Researcher: The binder, an antibody Fv, covers a patch of helices and a connecting loop on a bacterial LuxR-family regulatory protein.

Target: MLTDQQAAILPEYGNKRTTPISNAYSVLTKRSIFSKRETEILFWMAEGLTSKEIALKLYVSEHTIINHRKNMQEKSGVPNAVALVSYAIRNGFI

Starting design: VH: QVQLVQSGAEVKKPGESLKISCKGSGYTFTEYAIGWVRQKPGKGLEWVGIILTDNGGTRYSPSFQGLVTFSADKSSSTAYLQWSSLQASDTAIYYCARKPPDLDIDGMDVWGQGTTVTVSS VL: QSVLTQPPSASGTPGQRVTISCSGGSSNIGLLGVNWYQQLPATAPKLLIYNDNKRPSGVSDRFSGSKSGTSASLAISGLQSVDEADYFCAARDRSLTLTLFGGGTKLTVL

Predicted starting complex, target first:
């Protein structure tokens, strides 16, 4: 019988969110500060997309995406987009 | 008042070109994306694609890729849907609709009245 | 053959509560918000519900939305003859990277 900890390390957690297993486990122990749509921005940033490309994915202006990225950086206390993605992965938010 | 007003009905023959319009008023046009939706007679809604009105970026549904072209003119607050060669299967009502910049509003909040396109020999 | 599945029809009598289902998958309804549109006869669609259960300004509180897993539901309480329309669910899909519509449900008020 698998424990909750053993079930949390199964590959399907990582596959569903493109998040490594350890990051998915971290999400189970922390509350995300990001909305569903902010998490979608973070997902595409981690996939290497630019604000322009993310804007097309989400049907909003590039300016809207830039503003959301800035707000997420401020909310997280990080200095740039690379740090924001790293922060989100470390905390299991994506 | 916020509205999208579409160009009038069109009767065309197969192989002809067509450009229909969608004019936005009562709001800042470049803040909202414009989506296009097709509805064939007696059928449901089909996503055609989106245009970002601030930079002209476009994304087409796979079944429409290469068959239609979107454009937008910021100075006239007008989006366009264009065919280079109509087919009888293009007979439908075509709606434009705007997407709010608020990410939590993932739906299309204001719709045009539709443009009926009839393609027959 | 929509990825989002709705019953083709539904019916009720005035005053009744009616629900319309929308079944999808983990990359759309199970991940992102569900929207509902009302299309009255010979008119353009109107946004009725967004983000699973939110109503735009001007939409009656007789309309409510809910979601469980990969299934969503639109409920109409206090059914009225003016509710006779087609109802479409819609959602973005991350894997297909496009908007999906359900096939639509024709609601008849008896």

Modeller: The structures and binding effects here are all computed, not measured. Numbering runs sequentially along each chain, without an antibody scheme.

Researcher: The first trial changes heavy-chain asparagine 55 to glycine, heavy-chain leucine 103 to asparagine and light-chain arginine 94 to threonine. Asn55 grazes the target, Leu103 packs against target Arg37, Ile41, Leu58, Val60 and His68, and Arg94 pairs with target Glu40. What happens?

Modeller: Predicted affinity falls sharply, and no reliable pose emerges. Losing both hydrophobic packing and a salt bridge probably costs too much.

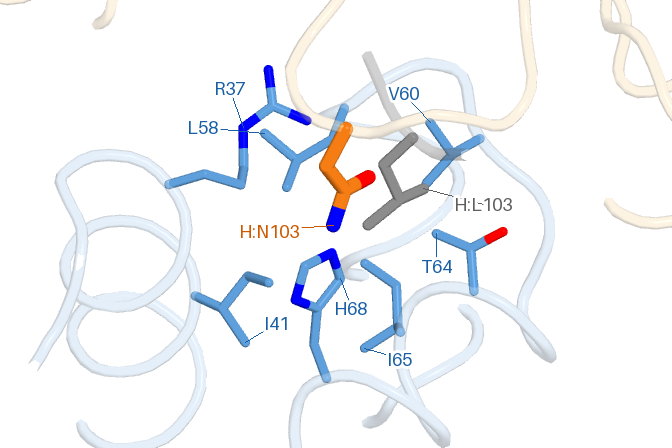
Heavy-chain leucine 103 to asparagine near target Ile41, Leu58 and Val60, with old side chain gray, new orange and target blue. The close-ups each come from a single predicted structure, whose polar contacts are dashed; some don't hold up in repeat predictions, and the text doesn't count them.

Researcher: And heavy-chain aspartate 54 to serine with proline 101 to isoleucine? Asp54 contacts target Ser61 and Glu62's backbone; Pro101 skims target Val60 and Thr64.

Modeller: That ranks far worse than the start. The pose is too uncertain to show why.

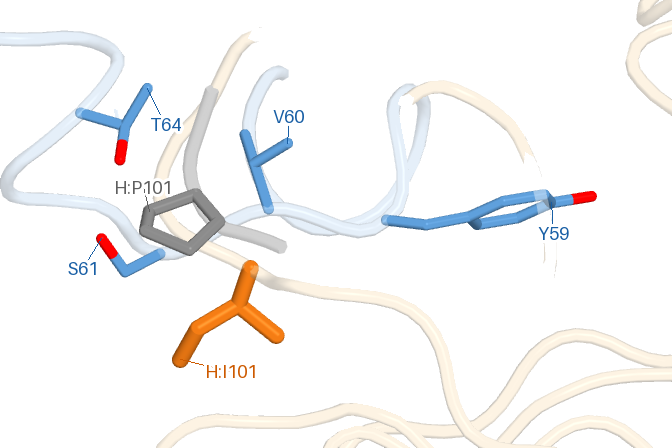
Heavy-chain proline 101 to isoleucine near target Ser61 and Thr64.

Researcher: What about heavy-chain lysine 99 to tyrosine, with light-chain asparagine 51 and arginine 92 both to tyrosine? Lys99 and Arg92 touch target Tyr59; Asn51 brushes target Lys36.

Modeller: It ranks worse. All three tyrosines make contact, but heavy-chain Trp47 loses its hydrogen bond to target Tyr59. The rings may disturb the fit.

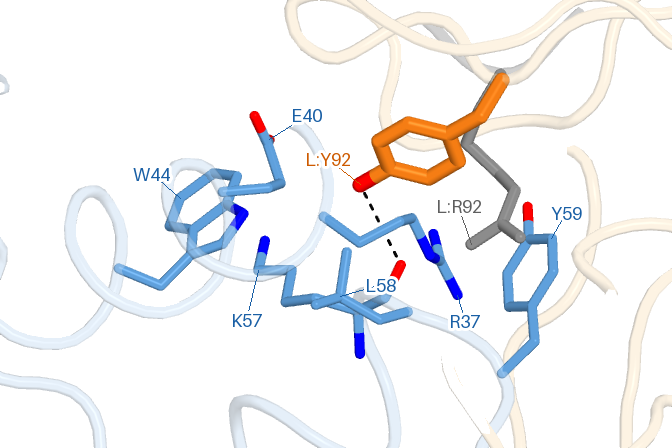
Light-chain arginine 92 to tyrosine near target Lys57 and Tyr59.

Researcher: Next are heavy-chain asparagine 55 to aspartate and aspartate 104 to glutamate. The originals only graze target Lys52 and Arg37, respectively, and their neighbours.

Modeller: Predicted affinity rises, making this the running best. Glu104 packs against target Arg37, while Asp55 stays near target Lys52. Longer reach and added negative charge may both suit these basic residues.

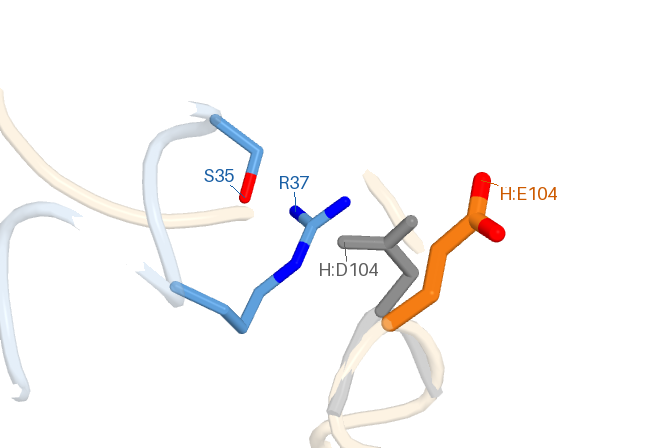
Heavy-chain aspartate 104 to glutamate near target Arg37.

Researcher: On that design, how do heavy-chain leucine 52 to isoleucine and light-chain glycine 33 to glutamine fare? Leu52 rests on target Leu56 and Tyr59; Gly33 skims target Lys36.

Modeller: The design is less likely to bind, by the model. Ile52 adds target Val60, but the pose shifts and contacts elsewhere disappear. Either altered shape could be responsible.

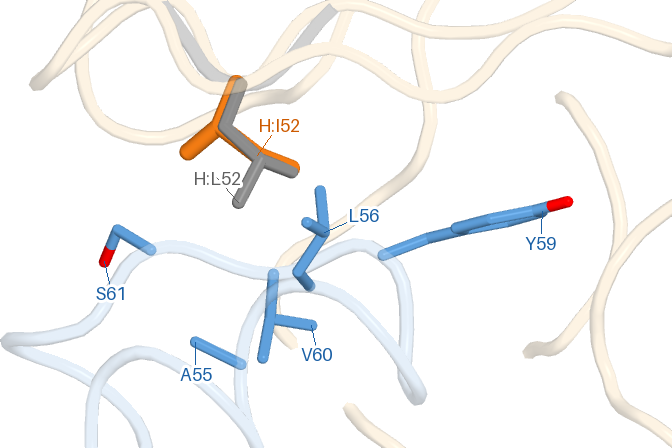
Heavy-chain leucine 52 to isoleucine near target Leu56 and Tyr59, with the old binder overlaid on the new pose.

Researcher: Consider heavy-chain alanine 33 to leucine and light-chain leucine 32 to aspartate. Ala33 brushes target Tyr59; Leu32 lies against target Lys36 and Glu40.

Modeller: The pair is predicted to destabilize the complex greatly. Asp32 sits beside target Glu40, probably repelling it. Leu33 packs on target Tyr59, perhaps displacing heavy-chain Leu52, which loses that contact.

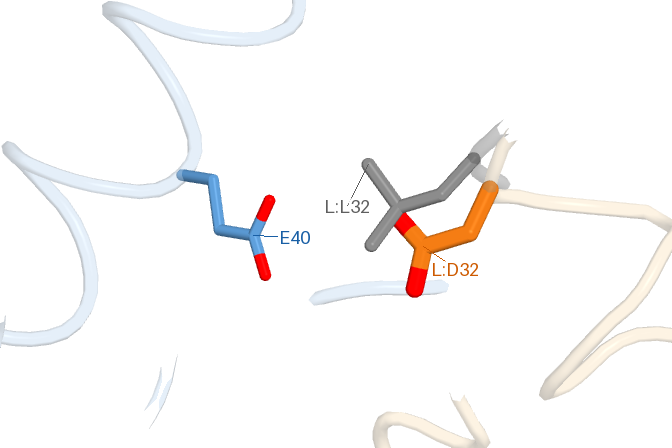
Light-chain leucine 32 to aspartate near target Glu40, with the old binder overlaid on the new pose.

Researcher: And heavy-chain glutamate 31 to aspartate with light-chain threonine 97 to aspartate? Glu31 has no steady contact; Thr97 touches target Trp44.

Modeller: They are predicted to stabilize the complex, and both carry forward. Asp97 forms a salt bridge with target Lys57. That likely explains the gain, since Asp31 still makes no lasting contact, though neither is tested alone.

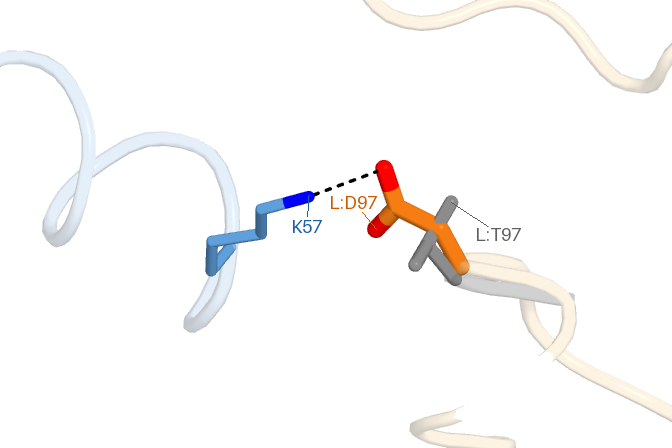
Light-chain threonine 97 to aspartate near target Lys57, with the old binder overlaid on the new pose.

Researcher: What about heavy-chain aspartate 54 to histidine, glutamate 104 to arginine and aspartate 106 to glutamate? Asp54 touches target Ser61, Glu104 now only grazes target Arg37, and Asp106 pairs with that arginine.

Modeller: Predicted affinity holds about level, so the running best stays. His54 and Glu106 preserve those contacts. Arg104 packs against target Arg37 despite their like charges, suggesting position 104 need not be acidic.

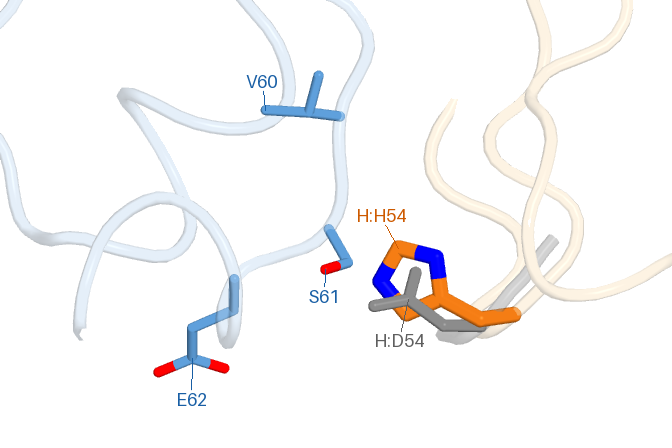
Heavy-chain aspartate 54 to histidine near target Ser61.

Researcher: Another trial changes heavy-chain leucine 103 to serine and glutamate 104 to aspartate. Leu103 contacts target Arg37, Leu58, Val60 and His68; Glu104 skims Arg37.

Modeller: Predicted affinity falls. Ser103 hardly reaches target Arg37, and Asp104 loses contact. A small polar side chain presumably cannot cover that largely hydrophobic patch.

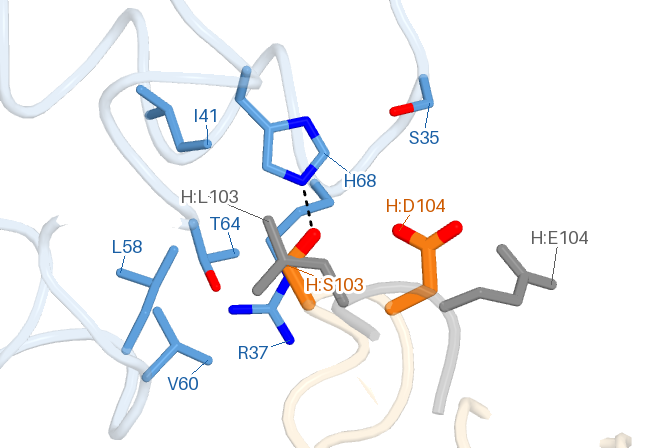
Heavy-chain leucine 103 to serine and glutamate 104 to aspartate near target Arg37, Leu58 and Val60.

Researcher: And heavy-chain glycine 57 to valine with light-chain asparagine 28 to aspartate? Gly57 brushes target Leu56; Asn28 has no steady contact.

Modeller: It ranks about the same and is not kept. Val57 packs on target Leu56, apparently adding little, and Asp28 remains uninvolved.

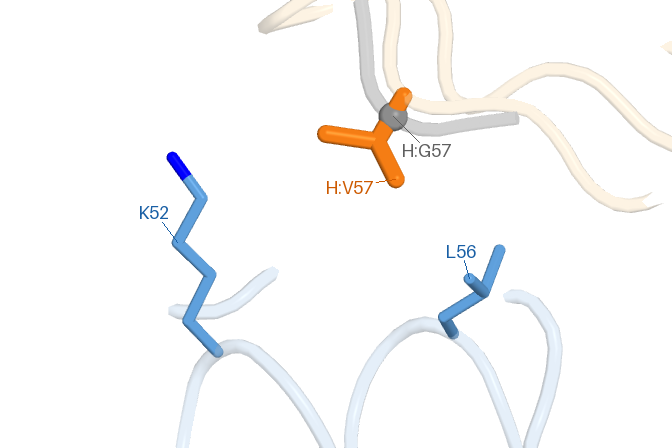
Heavy-chain glycine 57 to valine near target Leu56.

Researcher: What about light-chain serine 27 to glutamine and glycine 30 to serine, neither in steady contact?

Modeller: Predicted affinity is essentially unchanged, probably because neither replacement engages the target. The running best stands.

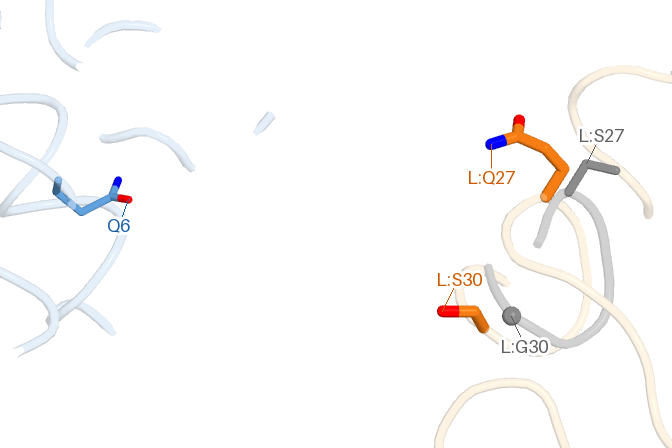
Light-chain serine 27 to glutamine and glycine 30 to serine, with target Gln6.

Researcher: Take heavy-chain aspartate 54 to histidine, with light-chain glycine 33 to alanine and asparagine 51 to glutamine. Asp54 touches target Ser61; Gly33 grazes target Arg37, which Asn51 hydrogen-bonds.

Modeller: That ranks worse. His54 and Gln51 retain their partners, and Ala33 loses only a marginal touch, so the contacts offer no clear explanation.

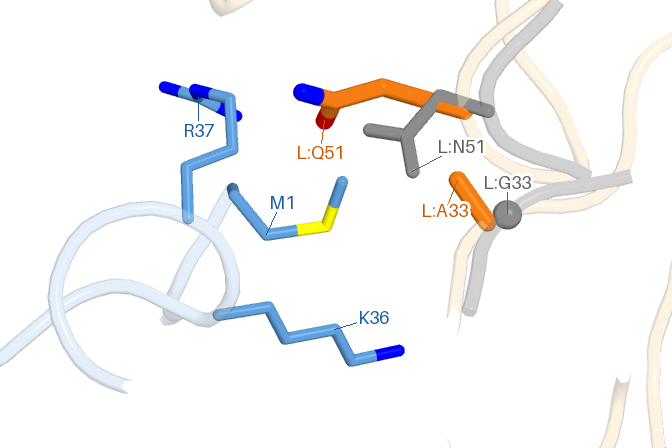
Light-chain asparagine 51 to glutamine and glycine 33 to alanine near target Arg37.

Researcher: And heavy-chain leucine 52 to tyrosine, with light-chain serine 27 to threonine and glycine 30 to valine? Only Leu52 makes steady contact, with target Ala55, Leu56 and Tyr59.

Modeller: This is much less likely to bind, by the model. Tyr52 hydrogen-bonds to the backbone of all three, yet its ring may be too bulky there. Val30, now brushing target Lys36, could also contribute.

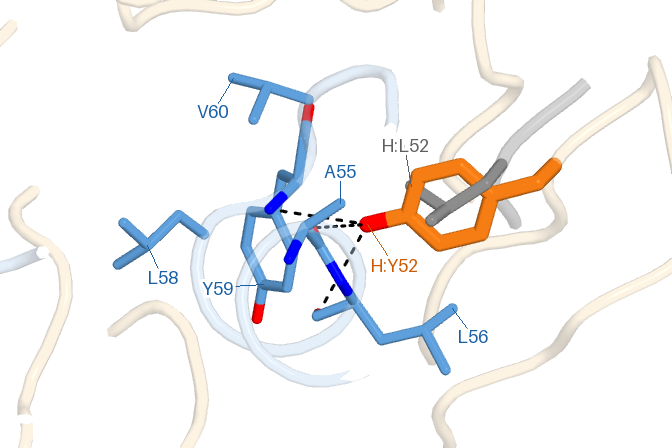
Heavy-chain leucine 52 to tyrosine near target Ala55, Leu56 and Tyr59.

Researcher: What if that same heavy-chain leucine 52 goes to methionine, alongside light-chain leucine 96 to alanine, a position without steady contact?

Modeller: Predicted affinity barely moves, and neither is kept. Met52 packs on target Leu56, Tyr59 and Val60; its flexibility may accommodate the site better than isoleucine or tyrosine.

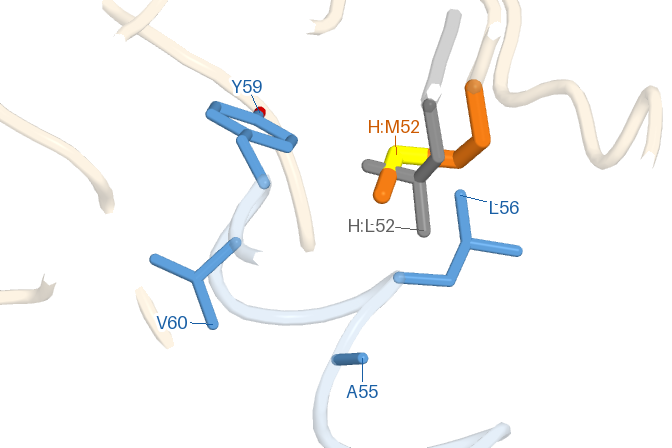
Heavy-chain leucine 52 to methionine near target Leu56, Tyr59 and Val60.

Researcher: How about light-chain arginine 92 to glutamine and arginine 94 to tyrosine? Here Arg92 pairs with target Glu40 and touches Tyr59; Arg94 lies on target Phe43 and Trp44.

Modeller: They are predicted to destabilize the complex. Tyr94 keeps the aromatic packing and Gln92 gains hydrogen bonds, but neither supplies positive charge for target Glu40, a plausible cost.

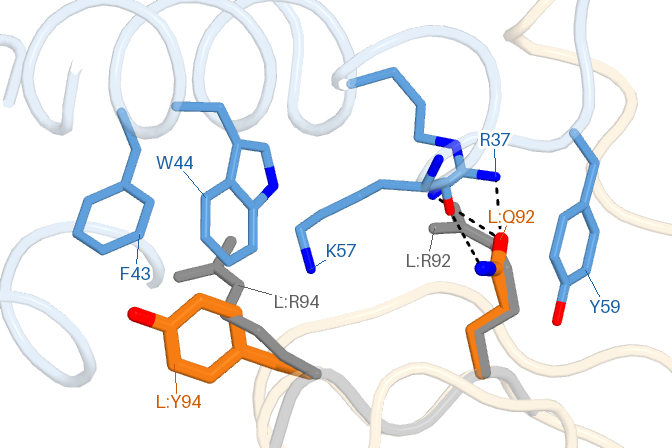
Light-chain arginine 92 to glutamine and arginine 94 to tyrosine near target Phe43, Trp44 and Tyr59, with the old binder overlaid on the new pose.

Researcher: And heavy-chain aspartate 54 to glycine and proline 101 to aspartate, with light-chain asparagine 51 to serine? Asp54 touches target Ser61, Pro101 skims target Val60 and Thr64, and Asn51 hydrogen-bonds to target Arg37.

Modeller: It ranks better, becoming the running best. Asp101 hydrogen-bonds to target Ser61 and Thr64, Ser51 keeps its bond, and Gly54 loses contact. Aspartate probably suits those hydroxyls as proline and isoleucine cannot, though the three changes share the credit.

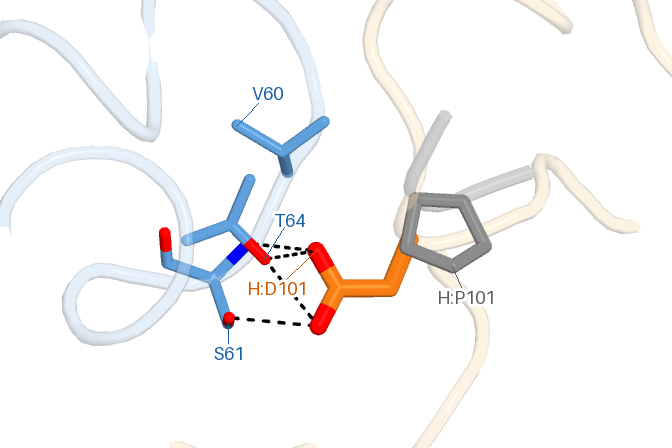
Heavy-chain proline 101 to aspartate near target Ser61 and Thr64.

Researcher: Which design is best overall?

Modeller: That one, which ranks far better than the start and has a confidently predicted interface. It carries forward heavy-chain Asp31, Gly54, Asp55, Asp101 and Glu104, and light-chain Ser51 and Asp97.

Final design: VH: QVQLVQSGAEVKKPGESLKISCKGSGYTFTDYAIGWVRQKPGKGLEWVGIILTGDGGTRYSPSFQGLVTFSADKSSSTAYLQWSSLQASDTAIYYCARKPDDLEIDGMDVWGQGTTVTVSS VL: QSVLTQPPSASGTPGQRVTISCSGGSSNIGLLGVNWYQQLPATAPKLLIYSDNKRPSGVSDRFSGSKSGTSASLAISGLQSVDEADYFCAARDRSLDLTLFGGGTKLTVL

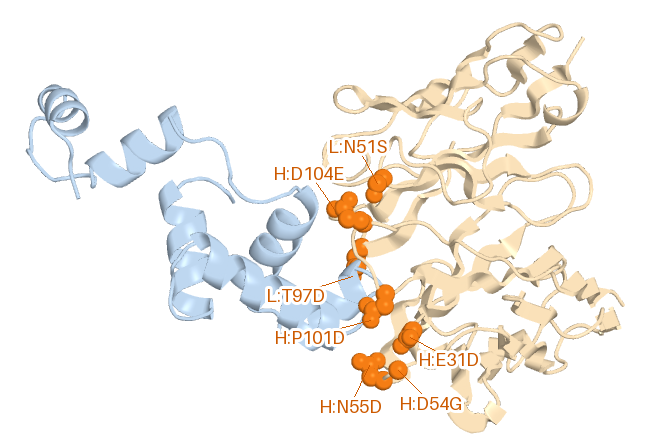
The final complex, with target pale blue, binder pale orange and changed side chains as orange spheres.

Researcher: What does this target want from a binder?

Modeller: The predictions favor hydrophobic packing with well-placed charges around it. Heavy-chain Leu103 covers target Ile41, Leu58 and Val60. Heavy-chain Trp47, Ile50, Lys99 and a leucine or methionine at 52 surround target Tyr59, which light-chain Arg92 and Thr99 hydrogen-bond.

They also favor acids at heavy-chain 106 for target Arg37, heavy-chain 101 for target Ser61 and Thr64, and light-chain 97 for target Lys57. Light-chain Arg94 pairs with target Glu40 while packing on Phe43 and Trp44.

They disfavor small polar residues at heavy-chain 103, extra bulk around target Tyr59, an acid beside target Glu40, and replacing light-chain Arg92 or Arg94. Since every trial combines changes, these preferences remain inferences.